A surface that mixes carboxylates with exposed hydrophobic side chains poses a double problem: a binder must cover the nonpolar patches without stranding charges away from water. The target here, the BRCT domain of DNA ligase from Wolinella succinogenes, has such a surface, with helical E69, E70, E74 and E77 near F24, L27, L31 and L76. All structures are computed, and every statement about binding comes from a prediction, not a measurement.

Target sequence: PQDSPIAGKSFVITGTLSAPREHFVELLTSLGAKVVSSVSKKSDFLLYGESAGSKLEKARELGVRCVNEEELGEILES

Starting antibody Fv: VH: EVQLVESGGGLVQPGGSLRLSCAASGFSIGDIAAHWVRQAPGKGLEWVARILYFAGATRYADSVKGRFTISADTSKNTAYLQMNSLRAEDTAVYYCSRTYAPYGPVMEVWGQGTLVTVSS VL: DIQMTQSPSSLSASVGDRVTITCRASQDISNKLAWYQQKPGKAPKLLIYSASRLQSGVPSRFSGSRSGTDFTLTISSLQPEDFATYYCQQRYSYPRTFGQGTKVEIK

Here is the predicted structure of the unmutated complex.
Amino acid sequence: PQDSPIAGKSFVITGTLSAPREHFVELLTSLGAKVVSSVSKKSDFLLYGESAGSKLEKARELGVRCVNEEELGEILES
Amino acid sequence: EVQLVESGGGLVQPGGSLRLSCAASGFSIGDIAAHWVRQAPGKGLEWVARILYFAGATRYADSVKGRFTISADTSKNTAYLQMNSLRAEDTAVYYCSRTYAPYGPVMEVWGQGTLVTVSS
Amino acid sequence: DIQMTQSPSSLSASVGDRVTITCRASQDISNKLAWYQQKPGKAPKLLIYSASRLQSGVPSRFSGSRSGTDFTLTISSLQPEDFATYYCQQRYSYPRTFGQGTKVEIK
Repeated sequence: PQDSPIAGKSFVITGTLSAPREHFVELLTSLGAKVVSSVSKKSDFLLYGESAGSKLEKARELGVRCVNEEELGEILES
Repeated sequence: EVQLVESGGGLVQPGGSLRLSCAASGFSIGDIAAHWVRQAPGKGLEWVARILYFAGATRYADSVKGRFTISADTSKNTAYLQMNSLRAEDTAVYYCSRTYAPYGPVMEVWGQGTLVTVSS
Repeated sequence: DIQMTQSPSSLSASVGDRVTITCRASQDISNKLAWYQQKPGKAPKLLIYSASRLQSGVPSRFSGSRSGTDFTLTISSLQPEDFATYYCQQRYSYPRTFGQGTKVEIK
């Protein structure tokens, strides 16, 4: 079988999401992604919710792709 | 593999309501989304609505916005389409589909469809 | 809304023929295009996703390609079981939209 669209990709999670952070860690990990604690130029994605704060600004400055939950869904169904 | 069974279709008068169900048999892991897609007799496919399991976020085709509501009950492994203010042009076979990713690749499964006929 | 213009609307071909179906998007949709096969009385079946990636269990005679906003489904050697209607679907934005369909008939 083929890998998921996010297999091997790194995610930073920030802000308040629709479910507990642990739910998203489990979801992303089950799809082959890696969740990391801080954003860097090598990060593939920032998954952000409400009140995302400085990590969102930093990700944008570094050119890291920032996605909300709906955009995550779009990636997973590509 | 998950199998989907739609139910709730039937004959209804214009202005009426129906609730369609899309029950999944088997256990799914890594649920992503449920979709409703319809097909009028002899016509092509039209996407109707989507709900994201992990976010609850919904999207609708313009032709049904304000009249149809998609929802899901994960405890019953079932997605729903509440259809109100039905019109003749809503006559179609309604398919549900589910996307999920149990071990990496995204899987897509479809039900066999349920017929909705809106007629006087 | 993104319009998907599919051509031809129908075609007839013989077993063994190479069949090409095209789909044009009204705007850029990246590679966010799927191809479906539908046989009479059945639900659609996903063949190709992300423009060119073959879904698990789909025969290798099916392939997809992209050039800008033009997308192509190719059946390299048509088989009797390939009699069906084929639809493209864009997955770039909501609402999701399908092409009008292409009916493939075996001569």

Heavy- and light-chain residues carry the prefixes H: and L:, and target residues have none. Numbering is sequential along each chain. Each mutant is compared with the parent sequence, the best design so far.

At the start, H:R50 and H:R59 form salt bridges with E70, H:H35 and H:T99 hydrogen-bond to E77, and H:F54 lies against F24, L27 and their neighbours.

The light-chain mutations L:K32Q, L:S50H and L:R91N together greatly reduce predicted binding. L:Q32 only grazes S78, L:H50 lacks serine's hydrogen bond to the S78 backbone, and L:N91 loses arginine's faint contact with E77 and S78. The antibody shifts, breaking both E70 salt bridges as H:R50 turns to E74 and E77. Removing two positive charges beside an acidic surface may contribute.

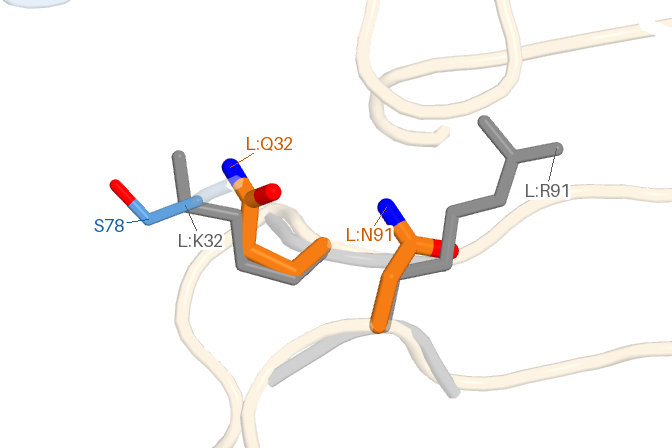
L:K32Q and L:R91N near S78, with the old binder laid onto the new pose; old side chains are gray, new ones orange and target residues blue. In every panel, a dashed line is a polar contact in that particular model; a bond that most other predictions lack is treated as absent in the text.

With H:L52Y, H:P105Q and L:K32H, predicted affinity is higher. In CDR-H2, tyrosine keeps leucine's packing on E70 and G73, extends it to E74 and E77, and hydrogen-bonds to E77 and the G73 and E74 backbone. H:Q105 gives up proline's contacts with P1 and Q2, L:H32 still rests on S78, and L:R96 gains a salt bridge with E77. Tyrosine's reach and hydroxyl offer a plausible explanation, though its effect is not isolated. All three mutations are carried forward.

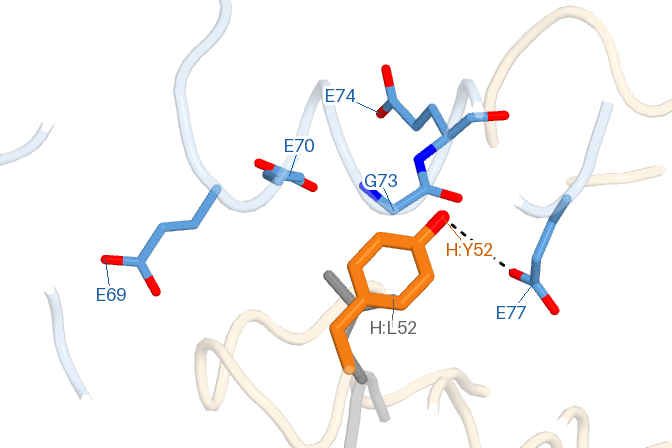
H:L52Y with E69, E70, G73, E74 and E77.

Combining H:G30L, H:A55S, H:T99S and H:Y103K brings a predicted gain. Leucine gives CDR-H1 new packing on E26 and L27, where glycine had no steady contact. H:S55 loosens the contact with E69, H:S99 preserves the hydrogen bond to E77, and H:K103 just brushes S30. L:S50 adds bonds to S78, while H:Y52 loses those to G73 and E77. The added nonpolar coverage may help, but credit belongs to the set, which joins the parent sequence.

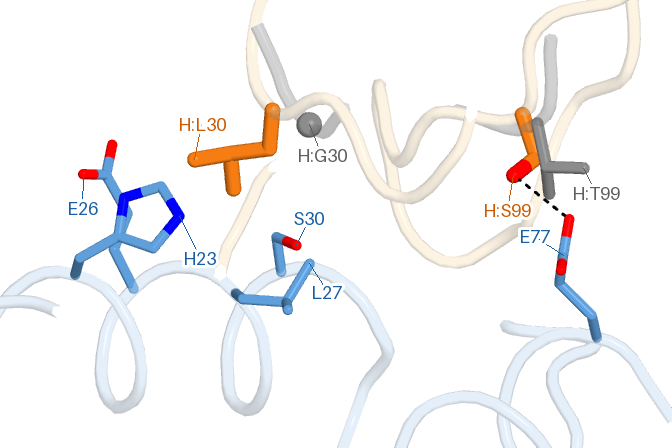
H:G30L and H:T99S with H23, E26, L27, S30 and E77.

The mutant bearing H:R50D, H:S99T, H:Q105S and L:R53A is expected to be a much weaker binder. It yields no reliable model of the complex. In the parent sequence, H:R50 pairs with E70 and L:R53 with D3; both positive charges are gone, and aspartate would plausibly repel E70. Threonine at H:99 has already bonded to E77 in earlier designs, making it a less likely cause.

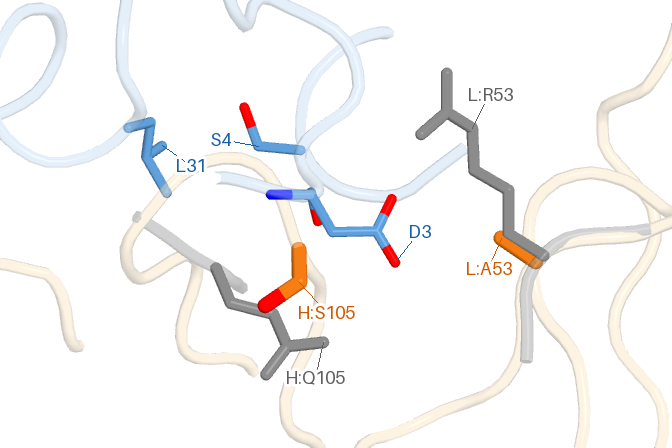
H:Q105S and L:R53A with D3, S4 and L31, laid onto the parent pose.

H:A33N, H:F54M, L:S50N and L:R91N produce a large predicted loss. Again the antibody cannot be placed with confidence. The mutations replace a small residue beside E77, the ring against F24 and E69, the serine bonded to S78, and an arginine that now bonds to the E77 backbone. Their separate costs are unknown.

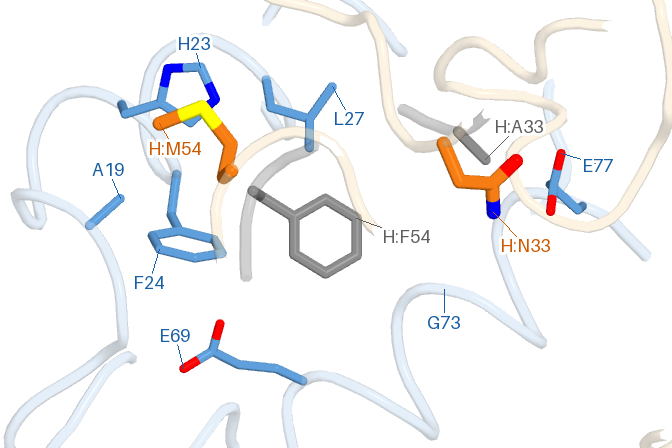
H:F54M and H:A33N on the parent pose, with target residues including F24, L27, E69 and E77.

On its own, H:R50K is expected to hurt. Lysine keeps the salt bridge with E70, and H:F54 even gains contacts with S18, L27 and G73, so the contacts do not explain the result. Arginine's broad guanidinium group may hold the carboxylate in a way a single amine cannot.

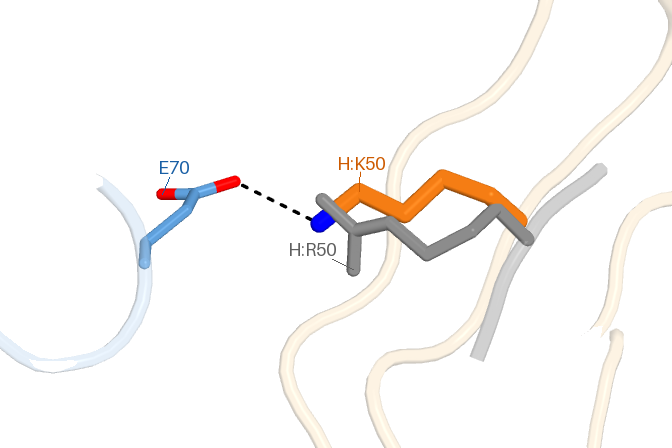
H:R50K beside E70.

Predicted affinity is lower with H:V106I, L:L54Y and L:Y94W. In CDR-H3, isoleucine extends valine's contact with L31 to P5 and L76. L:W94 gains a hydrogen bond to E74, while L:Y54 only skims Q2. However, H:G104 and L:Y49 lose their hydrogen bonds to D3. The bulkier side chains may disturb the surrounding fit despite their new contacts.

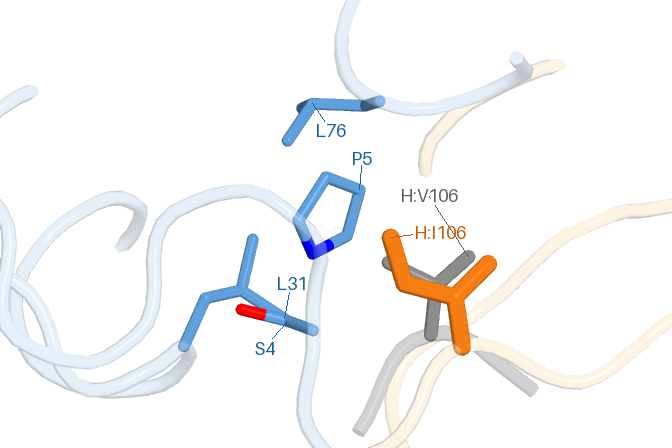
H:V106I with S4, P5, L31 and L76.

The framework mutation L:Y49F leaves predicted binding essentially unchanged. Removing the hydroxyl removes the hydrogen bonds to the side chain and backbone of D3, while L:R53 gains packing there. These bonds appear dispensable, perhaps because water replaces them easily. The parent sequence retains tyrosine.

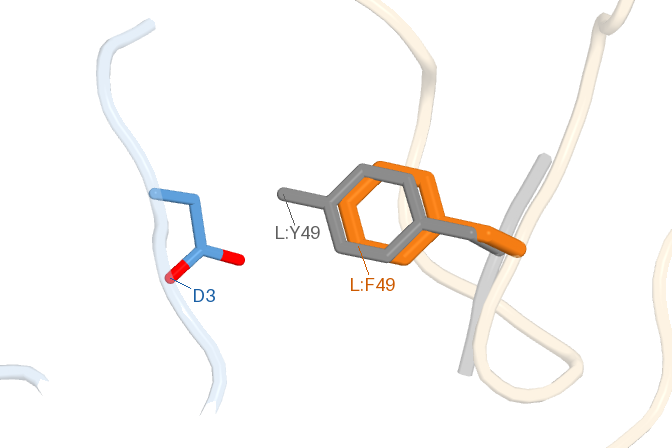
L:Y49F beside D3.

Together, H:R50S, H:G104Y and L:R91W are expected to hurt severely. No dependable pose emerges. Serine cannot supply the salt bridge to E70, and tryptophan replaces the arginine bonded to the E77 backbone. H:G104 makes backbone hydrogen bonds with D3 and S30, a close approach that may leave no room for tyrosine.

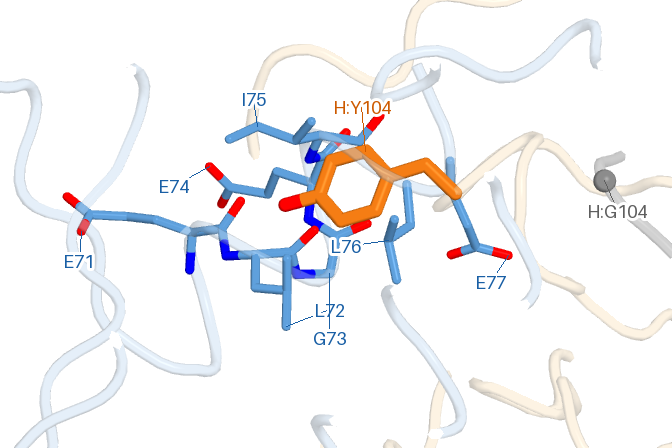
H:G104Y laid onto the parent pose, with target residues E71 through E77.

For H:R50Y alone, predicted affinity is far lower. A neutral hydrogen bond to E70 replaces the salt bridge, and H:Y52 loses its bond to the E74 backbone. New packing by H:A57 on E70 and H:V106 on L76 does not compensate. Alongside the lysine result, this suggests that both the charge and the shape of arginine matter.

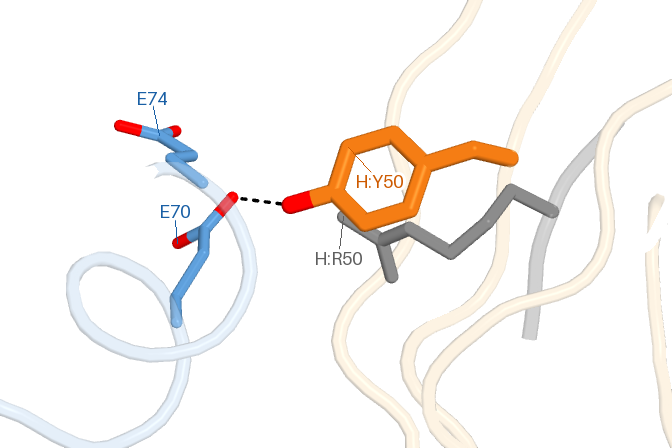
H:R50Y with E70 and E74.

H:S28T improves predicted binding. Neither serine nor threonine makes steady contact with the target from this CDR-H1 position. Nearby H:I32 regains packing on E77, while D3 loses its side-chain bond to L:Y49 and its salt bridge with L:R53. The contacts give no clear explanation, though a branched side chain might subtly reshape the loop. The mutation enters the parent sequence.

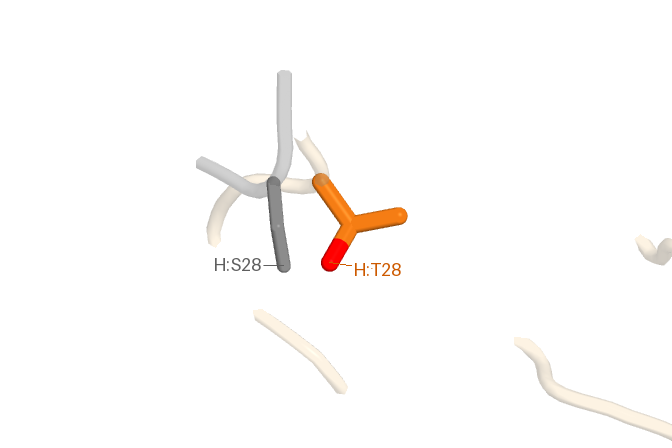
H:S28T, with no target residue close enough to draw.

L:L33F makes no appreciable difference to predicted affinity. This CDR-L1 position goes from slight contact with S78 to a backbone-to-backbone hydrogen bond, which does not use the new ring directly. Leucine stays.

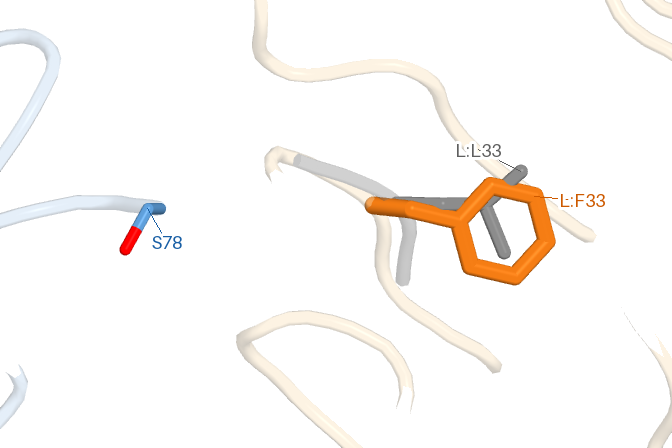
L:L33F near S78.

The combination of H:Q105G, H:M107L and L:S30D gives a predicted loss. H:105 remains only loosely in touch with D3 and L31, and the other two positions make no steady target contact before or after. L:R53 even recovers its D3 salt bridge, and L:R96 bonds to the E77 backbone. The cause is unclear; greater loop flexibility or added negative charge could be responsible.

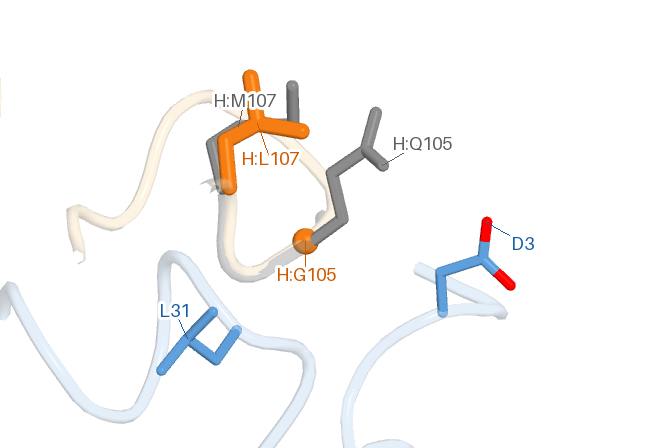
H:Q105G and H:M107L with D3 and L31.

H:F54Y, H:S55M and L:Y92L are expected to make a far weaker binder. The ring at H:54 trades F24 and E69 for H23, methionine packs on E69, and L:L92 loses tyrosine's light touch on E74. The H:I32 contact with E77 and a bond from L:S50 to S78 also disappear. The added hydroxyl may suit the nonpolar patch poorly, although it is not tested alone.

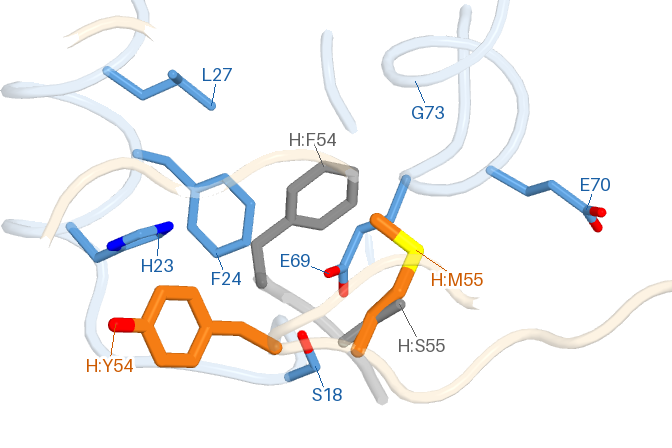
H:F54Y and H:S55M with target residues including H23, F24, L27 and E69.

Predicted binding is sharply reduced by H:Y52E. Tyrosine covers E70 and G73 and bonds to the E74 backbone, whereas glutamate makes no lasting contact. The pose moves, separating H:R50 from E70 and H:F54 from E69. Lost packing and repulsion from the surrounding glutamates probably act together.

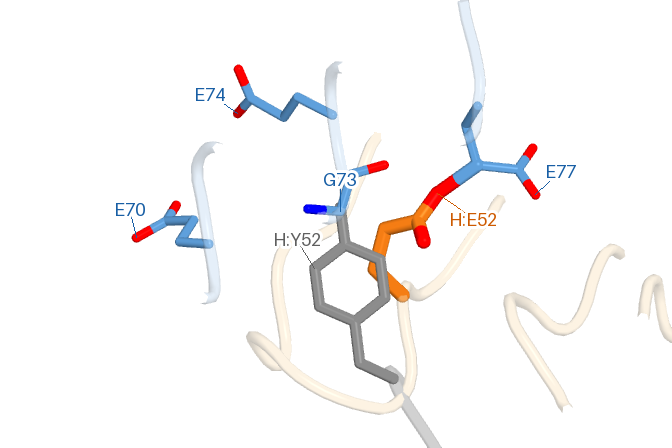
H:Y52E with E70, G73, E74 and E77.

With H:F54L, the antibody is expected to be a weaker binder. Leucine keeps F24 and adds H23 and a backbone hydrogen bond to S18, but leaves E69. H:Y52 and H:S55 gain contacts, while H:I32 loses E77 and L:S50 loses a bond to S78. Hydrophobicity alone seems insufficient; phenylalanine's flat ring may fit this patch better.

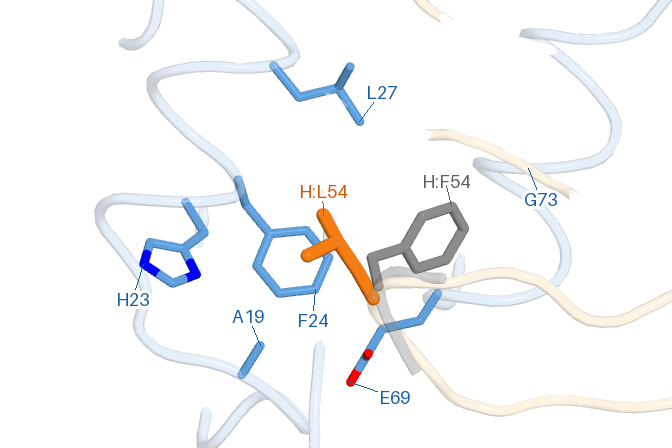
H:F54L with A19, H23, F24, L27, E69 and G73.

H:S99Y, L:R91N and L:Y94L bring a steep predicted loss. The complex has no trustworthy pose. Two hydrogen-bond partners of E77, H:S99 and L:R91, are replaced at once, along with a tyrosine at the edge of the glutamate cluster. A large ring at H:99 may crowd the space that serine or threonine occupies.

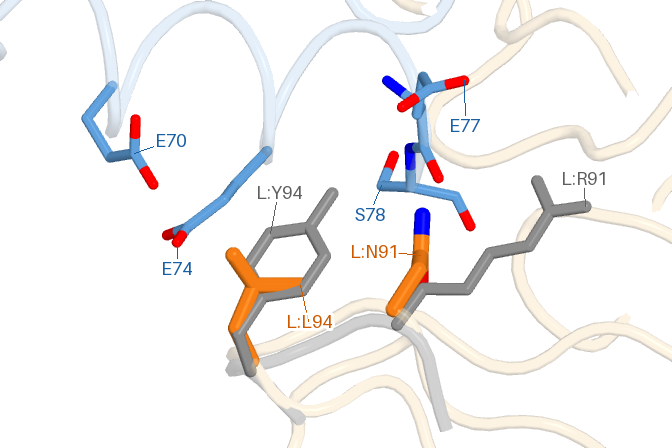
L:R91N and L:Y94L laid onto the parent pose, with E70, E74, E77 and S78.

The best design overall carries H:S28T, H:G30L, H:L52Y, H:A55S, H:T99S, H:Y103K, H:P105Q and L:K32H. Its predicted binding is greatly improved over the start, and its interface is modelled with confidence.

Final sequence: VH: EVQLVESGGGLVQPGGSLRLSCAASGFTILDIAAHWVRQAPGKGLEWVARIYYFSGATRYADSVKGRFTISADTSKNTAYLQMNSLRAEDTAVYYCSRSYAPKGQVMEVWGQGTLVTVSS VL: DIQMTQSPSSLSASVGDRVTITCRASQDISNHLAWYQQKPGKAPKLLIYSASRLQSGVPSRFSGSRSGTDFTLTISSLQPEDFATYYCQQRYSYPRTFGQGTKVEIK

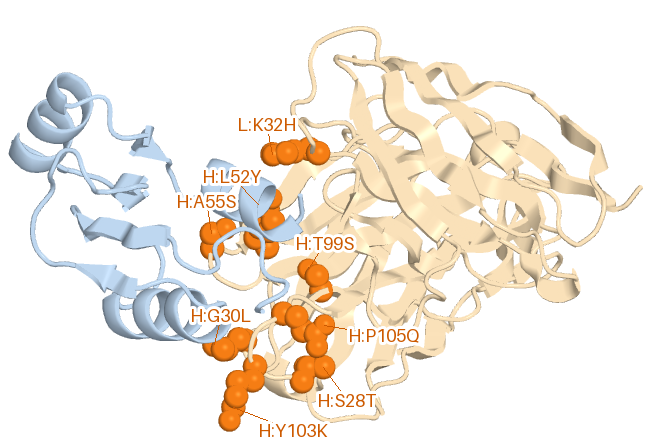
The final complex, with the target pale blue, the binder pale orange and side chains that differ from the start as orange spheres.

The predictions favor a binder that meets the acidic helix with arginines and hydrogen-bond donors. E70 pairs with H:R50 and H:R59, and neither lysine nor tyrosine matches arginine at H:50. E77 is surrounded by H:H35, a small hydroxyl side chain at H:99, L:R91 and L:R96. Every mutant replacing L:R91 has far lower predicted affinity, though always with other mutations present.

Between and beside these charges, the models favor tyrosine at H:52 over G73 and phenylalanine at H:54 against F24. The best design also covers L27 with H:L30, L31 with H:A101 and H:V106, and L76 with H:I32, while the small H:G104 and L:S50 bond to S30 and S78. The L:Y49 bonds to D3 appear optional.

The predictions argue against acidic side chains facing the glutamates, against removing the arginines that meet them, and, less certainly, against bulk at H:99 or H:104. An extra contact is not in itself a predicted gain.